Engineer: The target is a bacterial DUF386 domain-containing protein, with this sequence: MIYDSINNFTDYFSLHPHFRTAYDFMKKNDPSSMAEGKCEVNNNGIFALISEYNTKVISEAFIECHRKYIDIQILLEGREKIGVCNIQDCREYPYDSEKDLQKLAGEVSLINMIPGRFVIFFPRDGHMPQIQYGDFPEKVKKVVFKVPVEGFAS

The starting design is an 88-residue helical minibinder: SRAEEIRAARYLSQVMSQVRFADYVERLKGASEERIREVKEAMMPIVREVLARRLGPGGETDDPEEVAAIEEELAEKFLPELRRLLGQ

This is the structural model for those sequences.
């Protein structure tokens, strides 16, 4: 897992050719003004998912991981907490290949997500997003870049 | 109990996520920590009372109609409290 300031994002370009692609997309566009949905970033199989939702209590959240894609998650508006763990420490549920989604059960550590920070989740990173930051739900707008695992420096 | 408090927090969050509360939630984001705590302390007894009466101590339900009825009663009771605490 990588969790850092967006100002340091360029330090990670060597890990995958499409990390630069995602960064360049954000520099050329304003994802915060884009509608919810899927957006193709280029012809190289990377895409962006823009979503809006209300954060929720941790008891309503679930841990997930992905096998086909690396997640680059950036909050455009609002704030949330994300639970994180290594999948080796979790119980695994069946993998859904259509959604590229596997649910997990286990304990997590919390990270704070606010505008100006990013997180990269690799296939071994369990993550439990959408957790409310405080005592009340808050509206969040988020972009997730889906980057094919192929091309990641092993 | 801890389970009852987790249940109450869950219902508070679900109801406050309704579109009719969006303006109040936005005002709470800009409020002081003391103000946010004051609002939570006023609302949690409402949630505990409704849940205790409809479900009993530590009771749960997965019946969607029963959940909807609980959430609607909570929403109706939240409105006058939020008007009193935060204004229009």
């Amino acid at each position: 897992m990588i969790y850092d300031s967006i100002n340091n994002f360029t330090d990670y370009f060597s890990l995958h050719p499409h990390f630069r692609t995602a960064y360049d997309f954000m520099k050329k566009n304003d994802p915060s003004s884009m509608a919810e949905g899927k957006c193709e970033v280029n012809n190289n199989g990377i895409f962006a998912l823009i979503s809006e939702y209300n954060t929720k209590v941790i008891s309503e959240a679930f841990i997930e991981c992905h096998r086909k894609y690396i997640d680059i998650q950036i909050l455009l508006e609002g704030r949330e907490k994300i639970g994180v763990c290594n999948i080796q420490d979790c119980r695994e549920y069946p993998y859904d290949s259509e959604k590229d989604l596997q649910k997990l059960a286990g304990e997590v550590s919390l990270i704070n997500m606010i505008p100006g920070r990013f997180v990269i989740f690799f296939p071994r990173d369990g993550h439990m997003p959408q957790i409310q930051y405080g005592d009340f739900p808050e509206k969040v707008k988020k972009v997730v870049f889906k980057v094919p695992v192929e091309g990641f420096a092993s | 109990s801890r389970a009852e408090e987790i249940r109450a927090a869950r219902y508070l969050s679900q109801v406050m996520s309704q579109v009719r509360f969006a303006d109040y939630v936005e005002r709470l984001k800009g409020a002081s920590e003391e103000r946010i705590r004051e609002v939570k302390e006023a609302m949690m007894p409402i949630v505990r009372e409704v849940l205790a009466r409809r479900l009993g101590p530590g009771g749960e339900t997965d019946d969607p109609e029963e959940v909807a009825a609980i959430e609607e009663e909570l929403a109706e009771k939240f409105l006058p409290e939020l008007r009193r605490l935060l204004g229009q």

Where does it sit on the target?

Analyst: Mostly on loops, across target residues N54 to E60 and Q132 to E138. Binder residues L12, M16, L28, I36, K40 and M43 gather around the target's F136. All structures and effects here are computed rather than measured, with each outcome reflecting how a predicted interface is rated.

Engineer: What is the first step, A9F/L28I in the binder, likely to do to binding?

Analyst: Likely diminish it greatly. Binder A9 grazes target V57, and L28 rests against target F136, but the variant has no reliable placement. The added ring or the rebranched side chain could be responsible.

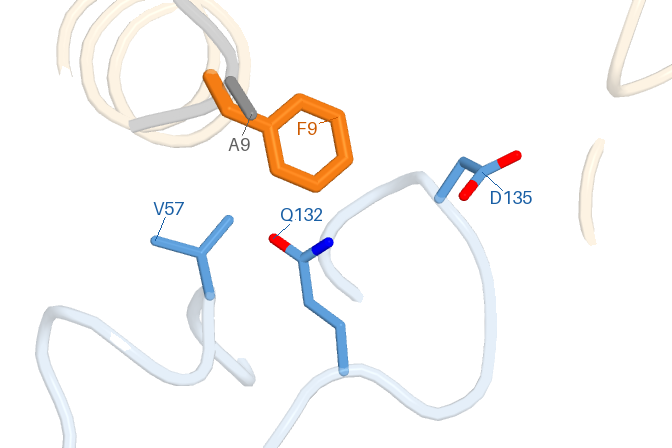
A9F near target V57, Q132 and D135, with the old side chain gray, the new one orange and target residues blue. These views use one predicted model apiece and draw its polar contacts as dashes; the discussion ignores those that don't recur across predictions.

Engineer: Does V25M compromise binding relative to the starting design?

Analyst: Yes, severely, in the prediction. Binder V25 lightly touches target P137 and E138. With methionine the binder's position becomes uncertain, and those faint contacts do not explain why.

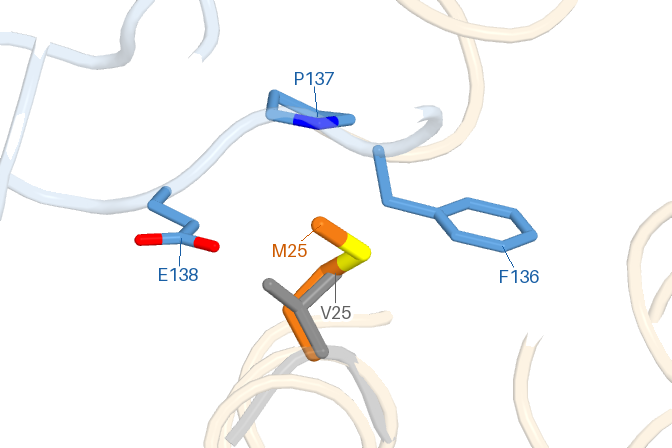
V25M laid onto the earlier design's pose, with target F136, P137 and E138.

Engineer: Describe how the K40R variant binds by comparison.

Analyst: It is predicted to bind more weakly. Binder K40 lies against target D135 and F136, forming a salt bridge with the aspartate. Arginine keeps the charge yet yields no dependable pose, suggesting that shape matters too.

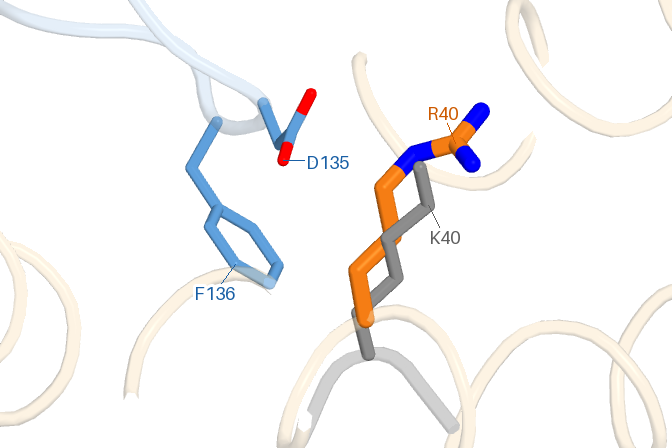
K40R beside target D135 and F136.

Engineer: Is Q14R expected to keep, gain or lose binding?

Analyst: It is expected to gain, becoming the best design so far. Binder Q14 only brushes target E60, whereas the longer, positive arginine presses against it and forms a salt bridge. Binder R10 loses its own bridge to E60, so the benefit may come from a better-placed charge pair.

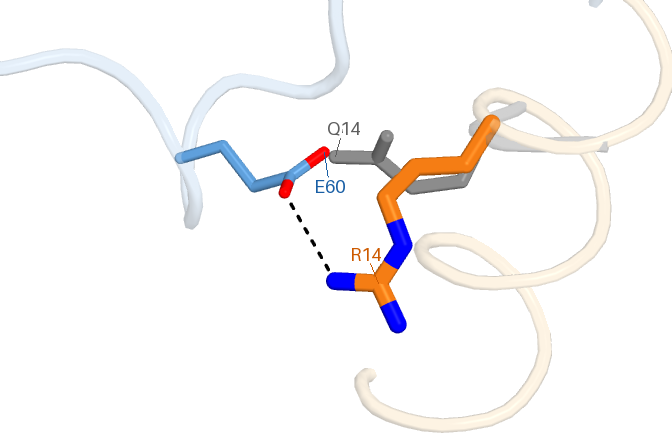
Q14R beside target E60.

Engineer: L28Y/V39R on top of that: good or bad for binding?

Analyst: Bad; predicted binding drops sharply. Binder L28 contacts target F136 and V39 just reaches it, while the variant finds no convincing fit. Larger, more polar groups probably suit that ring poorly, though neither change is tested alone.

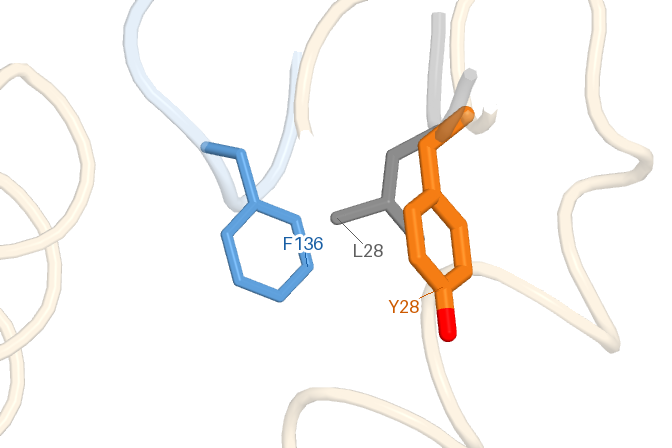
L28Y overlaid on the earlier design's pose, with target F136.

Engineer: Verdict on I70V?

Analyst: Beneficial in the prediction, and carried forward. Position 70 is on the binder's fourth helix, and neither isoleucine nor the smaller valine contacts the target consistently. The contacts leave this gain unexplained.

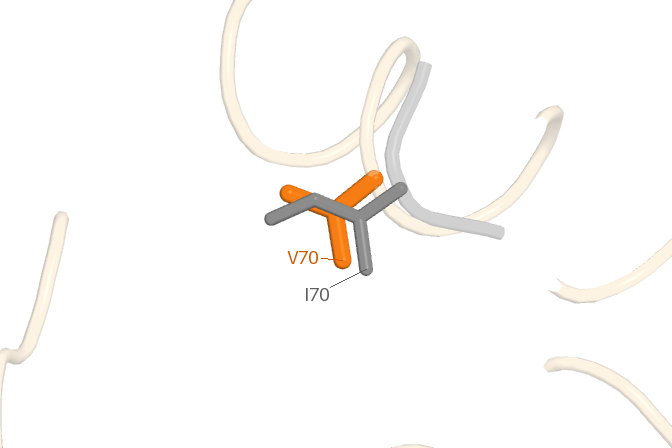
I70V, with no target residue close enough to draw.

Engineer: What is S17N/V25H likely to do?

Analyst: Likely weaken binding a great deal. Binder S17 sits against target N54 and makes a backbone hydrogen bond with it, while V25 skims target P137. The variant cannot be placed reliably. Asparagine may crowd a spot that fits serine, but histidine could equally be the cause.

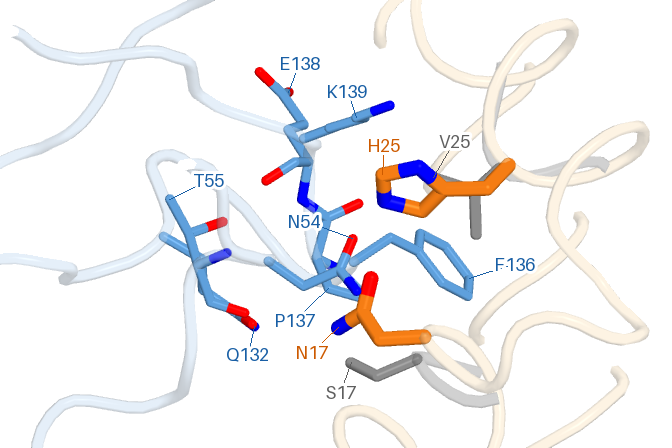
S17N/V25H on the earlier design's pose, with target N54, T55, Q132, F136, P137, E138 and K139.

Engineer: Does V39Y compromise binding relative to the best design so far?

Analyst: Yes, the computed loss is large. In this design, V39 on the binder's third helix nestles against target F136. Tyrosine leaves the pose unresolved, plausibly because its ring takes up space that F136 needs.

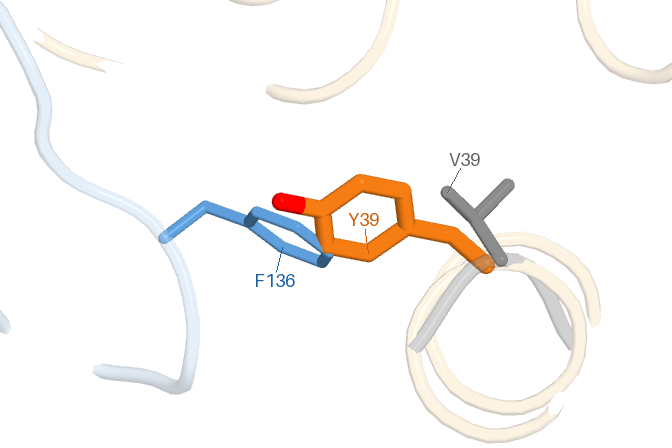
V39Y on the earlier design's pose, with target F136.

Engineer: Describe how V25R/Q88D binds.

Analyst: More tightly, as modelled, so both changes stay. Where valine hardly reaches target P137, binder R25 lies against it and hydrogen-bonds to target N54. Arginine suits both roles, with a long hydrocarbon stem and a hydrogen-donating tip. Binder position 88 has no lasting target contact either way, so R25 is the likelier contributor, although it is not isolated.

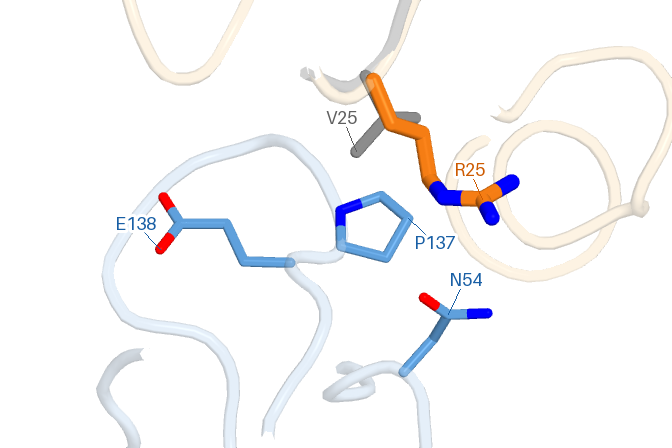
V25R with target N54, P137 and E138.

Engineer: Should R10L/M16F keep, gain or lose binding?

Analyst: It is likely to lose much of it. On the binder's first helix, R10 leans on target V57 and E60, and M16 on target F136 and P137. No trustworthy arrangement emerges afterward. Leucine removes a positive charge near E60, and phenylalanine replaces a flexible chain with a rigid ring; either could hurt.

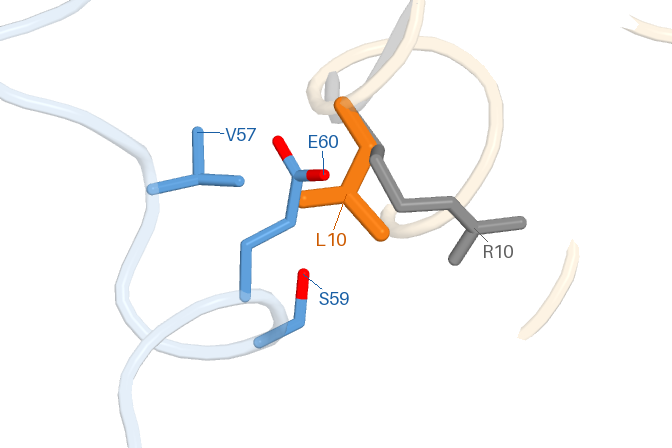
R10L on the earlier design's pose, with target V57, S59 and E60.

Engineer: I36F: good idea or bad?

Analyst: Bad; modelled affinity falls steeply. Binder I36 flanks target F136, and with phenylalanine the complex is poorly defined. Both side chains are hydrophobic, so size or shape is the probable problem.

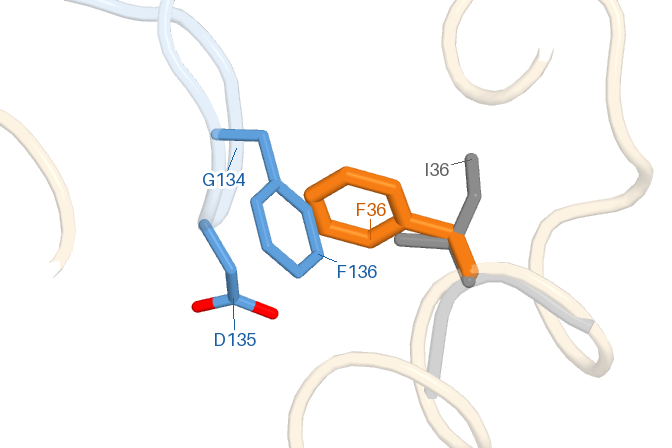
I36F on the earlier design's pose, with target G134, D135 and F136.

Engineer: Verdict on M16G/R25K?

Analyst: Predicted to be very detrimental, with no clear pose. Glycine removes the binder side chain that covers target F136 and P137, and it tends to loosen helices. Lysine keeps R25's charge but may miss its hydrogen bond to target N54. These effects cannot be separated here.

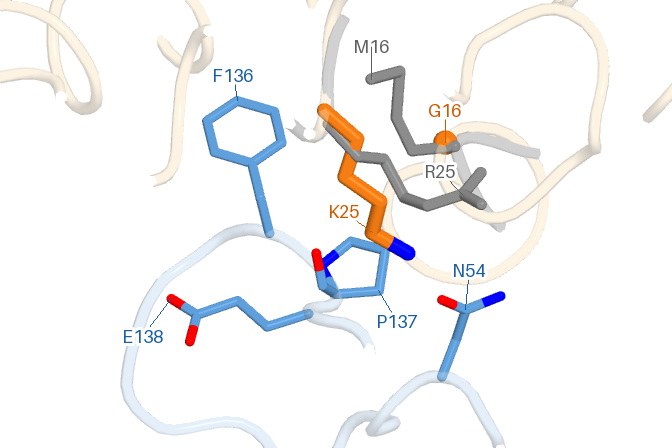
M16G/R25K on the earlier design's pose, with target N54, F136, P137 and E138.

Engineer: What is R10Q/L12W likely to do to binding?

Analyst: Likely reduce it drastically. Binder R10 contacts target V57 and E60, and L12 borders target F136; the variant's placement is doubtful. Tryptophan may be too bulky beside F136, and losing arginine's charge may also count.

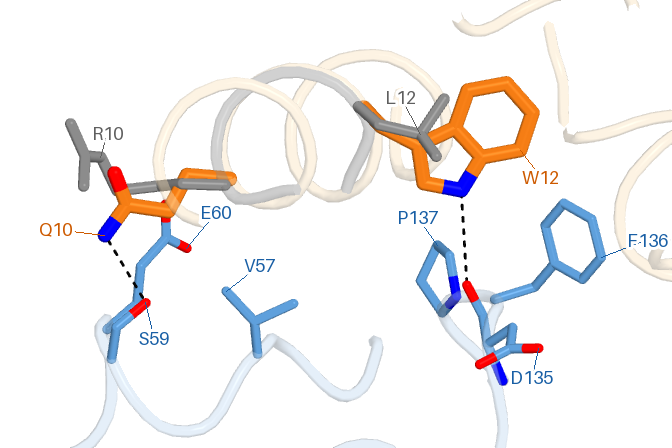
R10Q/L12W with target V57, S59, E60, D135, F136 and P137.

Engineer: Does M43L compromise binding?

Analyst: No, it is a predicted improvement, and it is kept. Binder M43 presses on target F136, whereas the shorter leucine scarcely touches it. Reduced contact does not explain a gain, though leucine might steady the helix or leave the ring more room.

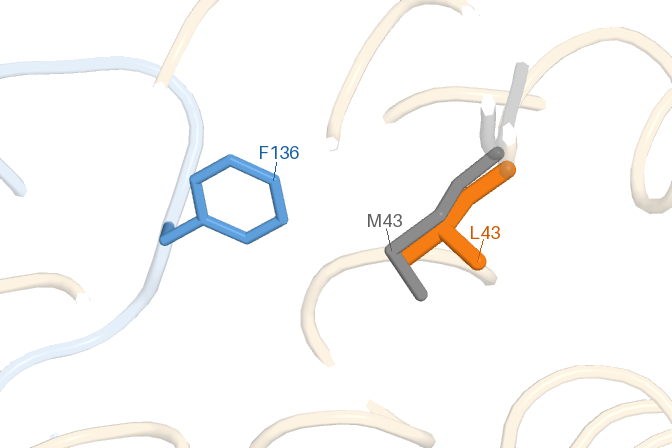
M43L beside target F136.

Engineer: Describe how R25V/V47I binds compared with the best design so far.

Analyst: More weakly, by prediction. Back at valine, binder position 25 loses its hydrogen bond to target N54 and only grazes P137 and E138. Binder R14 also stops packing against target E60. Position 47 makes no persistent target contact before or after. This supports a role for R25 without clearing V47I.

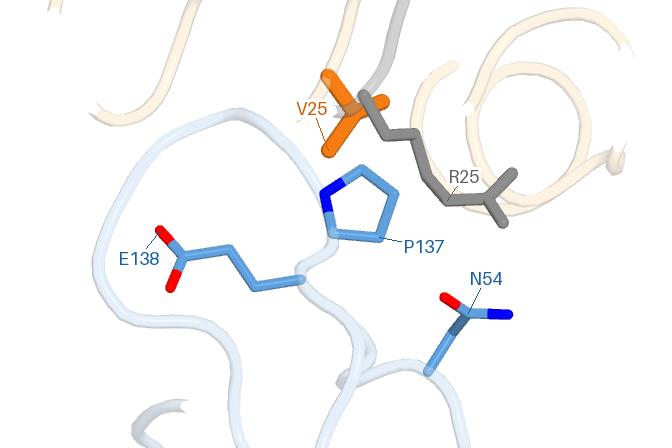
R25V with target N54, P137 and E138.

Engineer: Is I6V/M16E expected to keep, gain or lose binding?

Analyst: It is expected to lose heavily. Binder I6 only skims target S59, while M16 rests on target F136 and P137. The variant has no settled pose. A charged glutamate against those nonpolar rings is the likelier cause, though I6V may contribute.

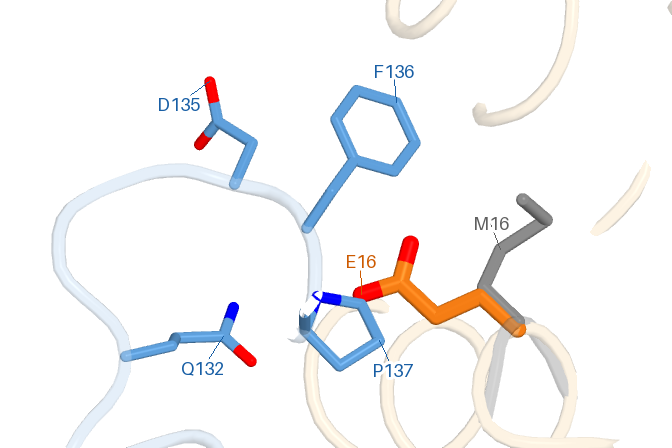
M16E on the earlier design's pose, with target Q132, D135, F136 and P137.

Engineer: Which design is best overall?

Analyst: The one carrying Q14R/V25R/M43L/I70V/Q88D, which ranks far above the start and has a confidently predicted interface: SRAEEIRAARYLSRVMSQVRFADYRERLKGASEERIREVKEALMPIVREVLARRLGPGGETDDPEEVAAVEEELAEKFLPELRRLLGD

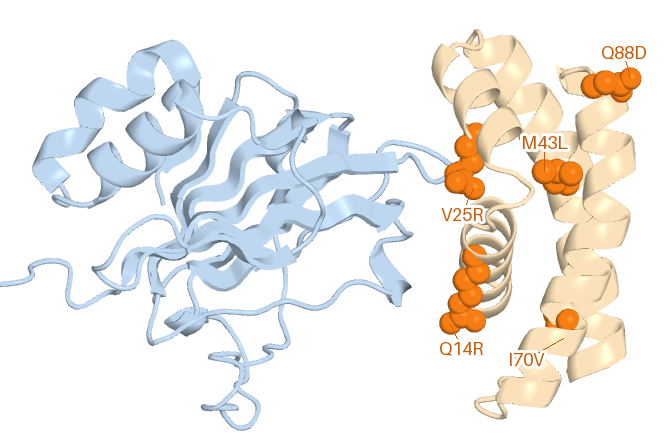
The whole final complex, with the target pale blue, the binder pale orange and side chains that differ from the start as orange spheres.

Engineer: What does this target want from a binder?

Analyst: The predictions favor a pocket of nonaromatic, hydrophobic side chains around target F136: binder L12, M16, L28, I36 and V39, with L43 at its edge. Lysine is preferred over arginine at binder position 40, where it pairs with target D135.

Around that pocket, they favor binder R14 for a salt bridge with target E60 and, probably, R25 to span target N54 and P137. The best design also keeps small polar S13 and S17 for hydrogen bonds to target Q132 and N54, the long R10 against target V57 and E60, and K29 against target E138.

They most clearly disfavor aromatic rings at binder positions 36 and 39, and methionine at 25. Replacing L12, M16, L28, R10 or S17 also looks risky, though that evidence comes only from paired changes.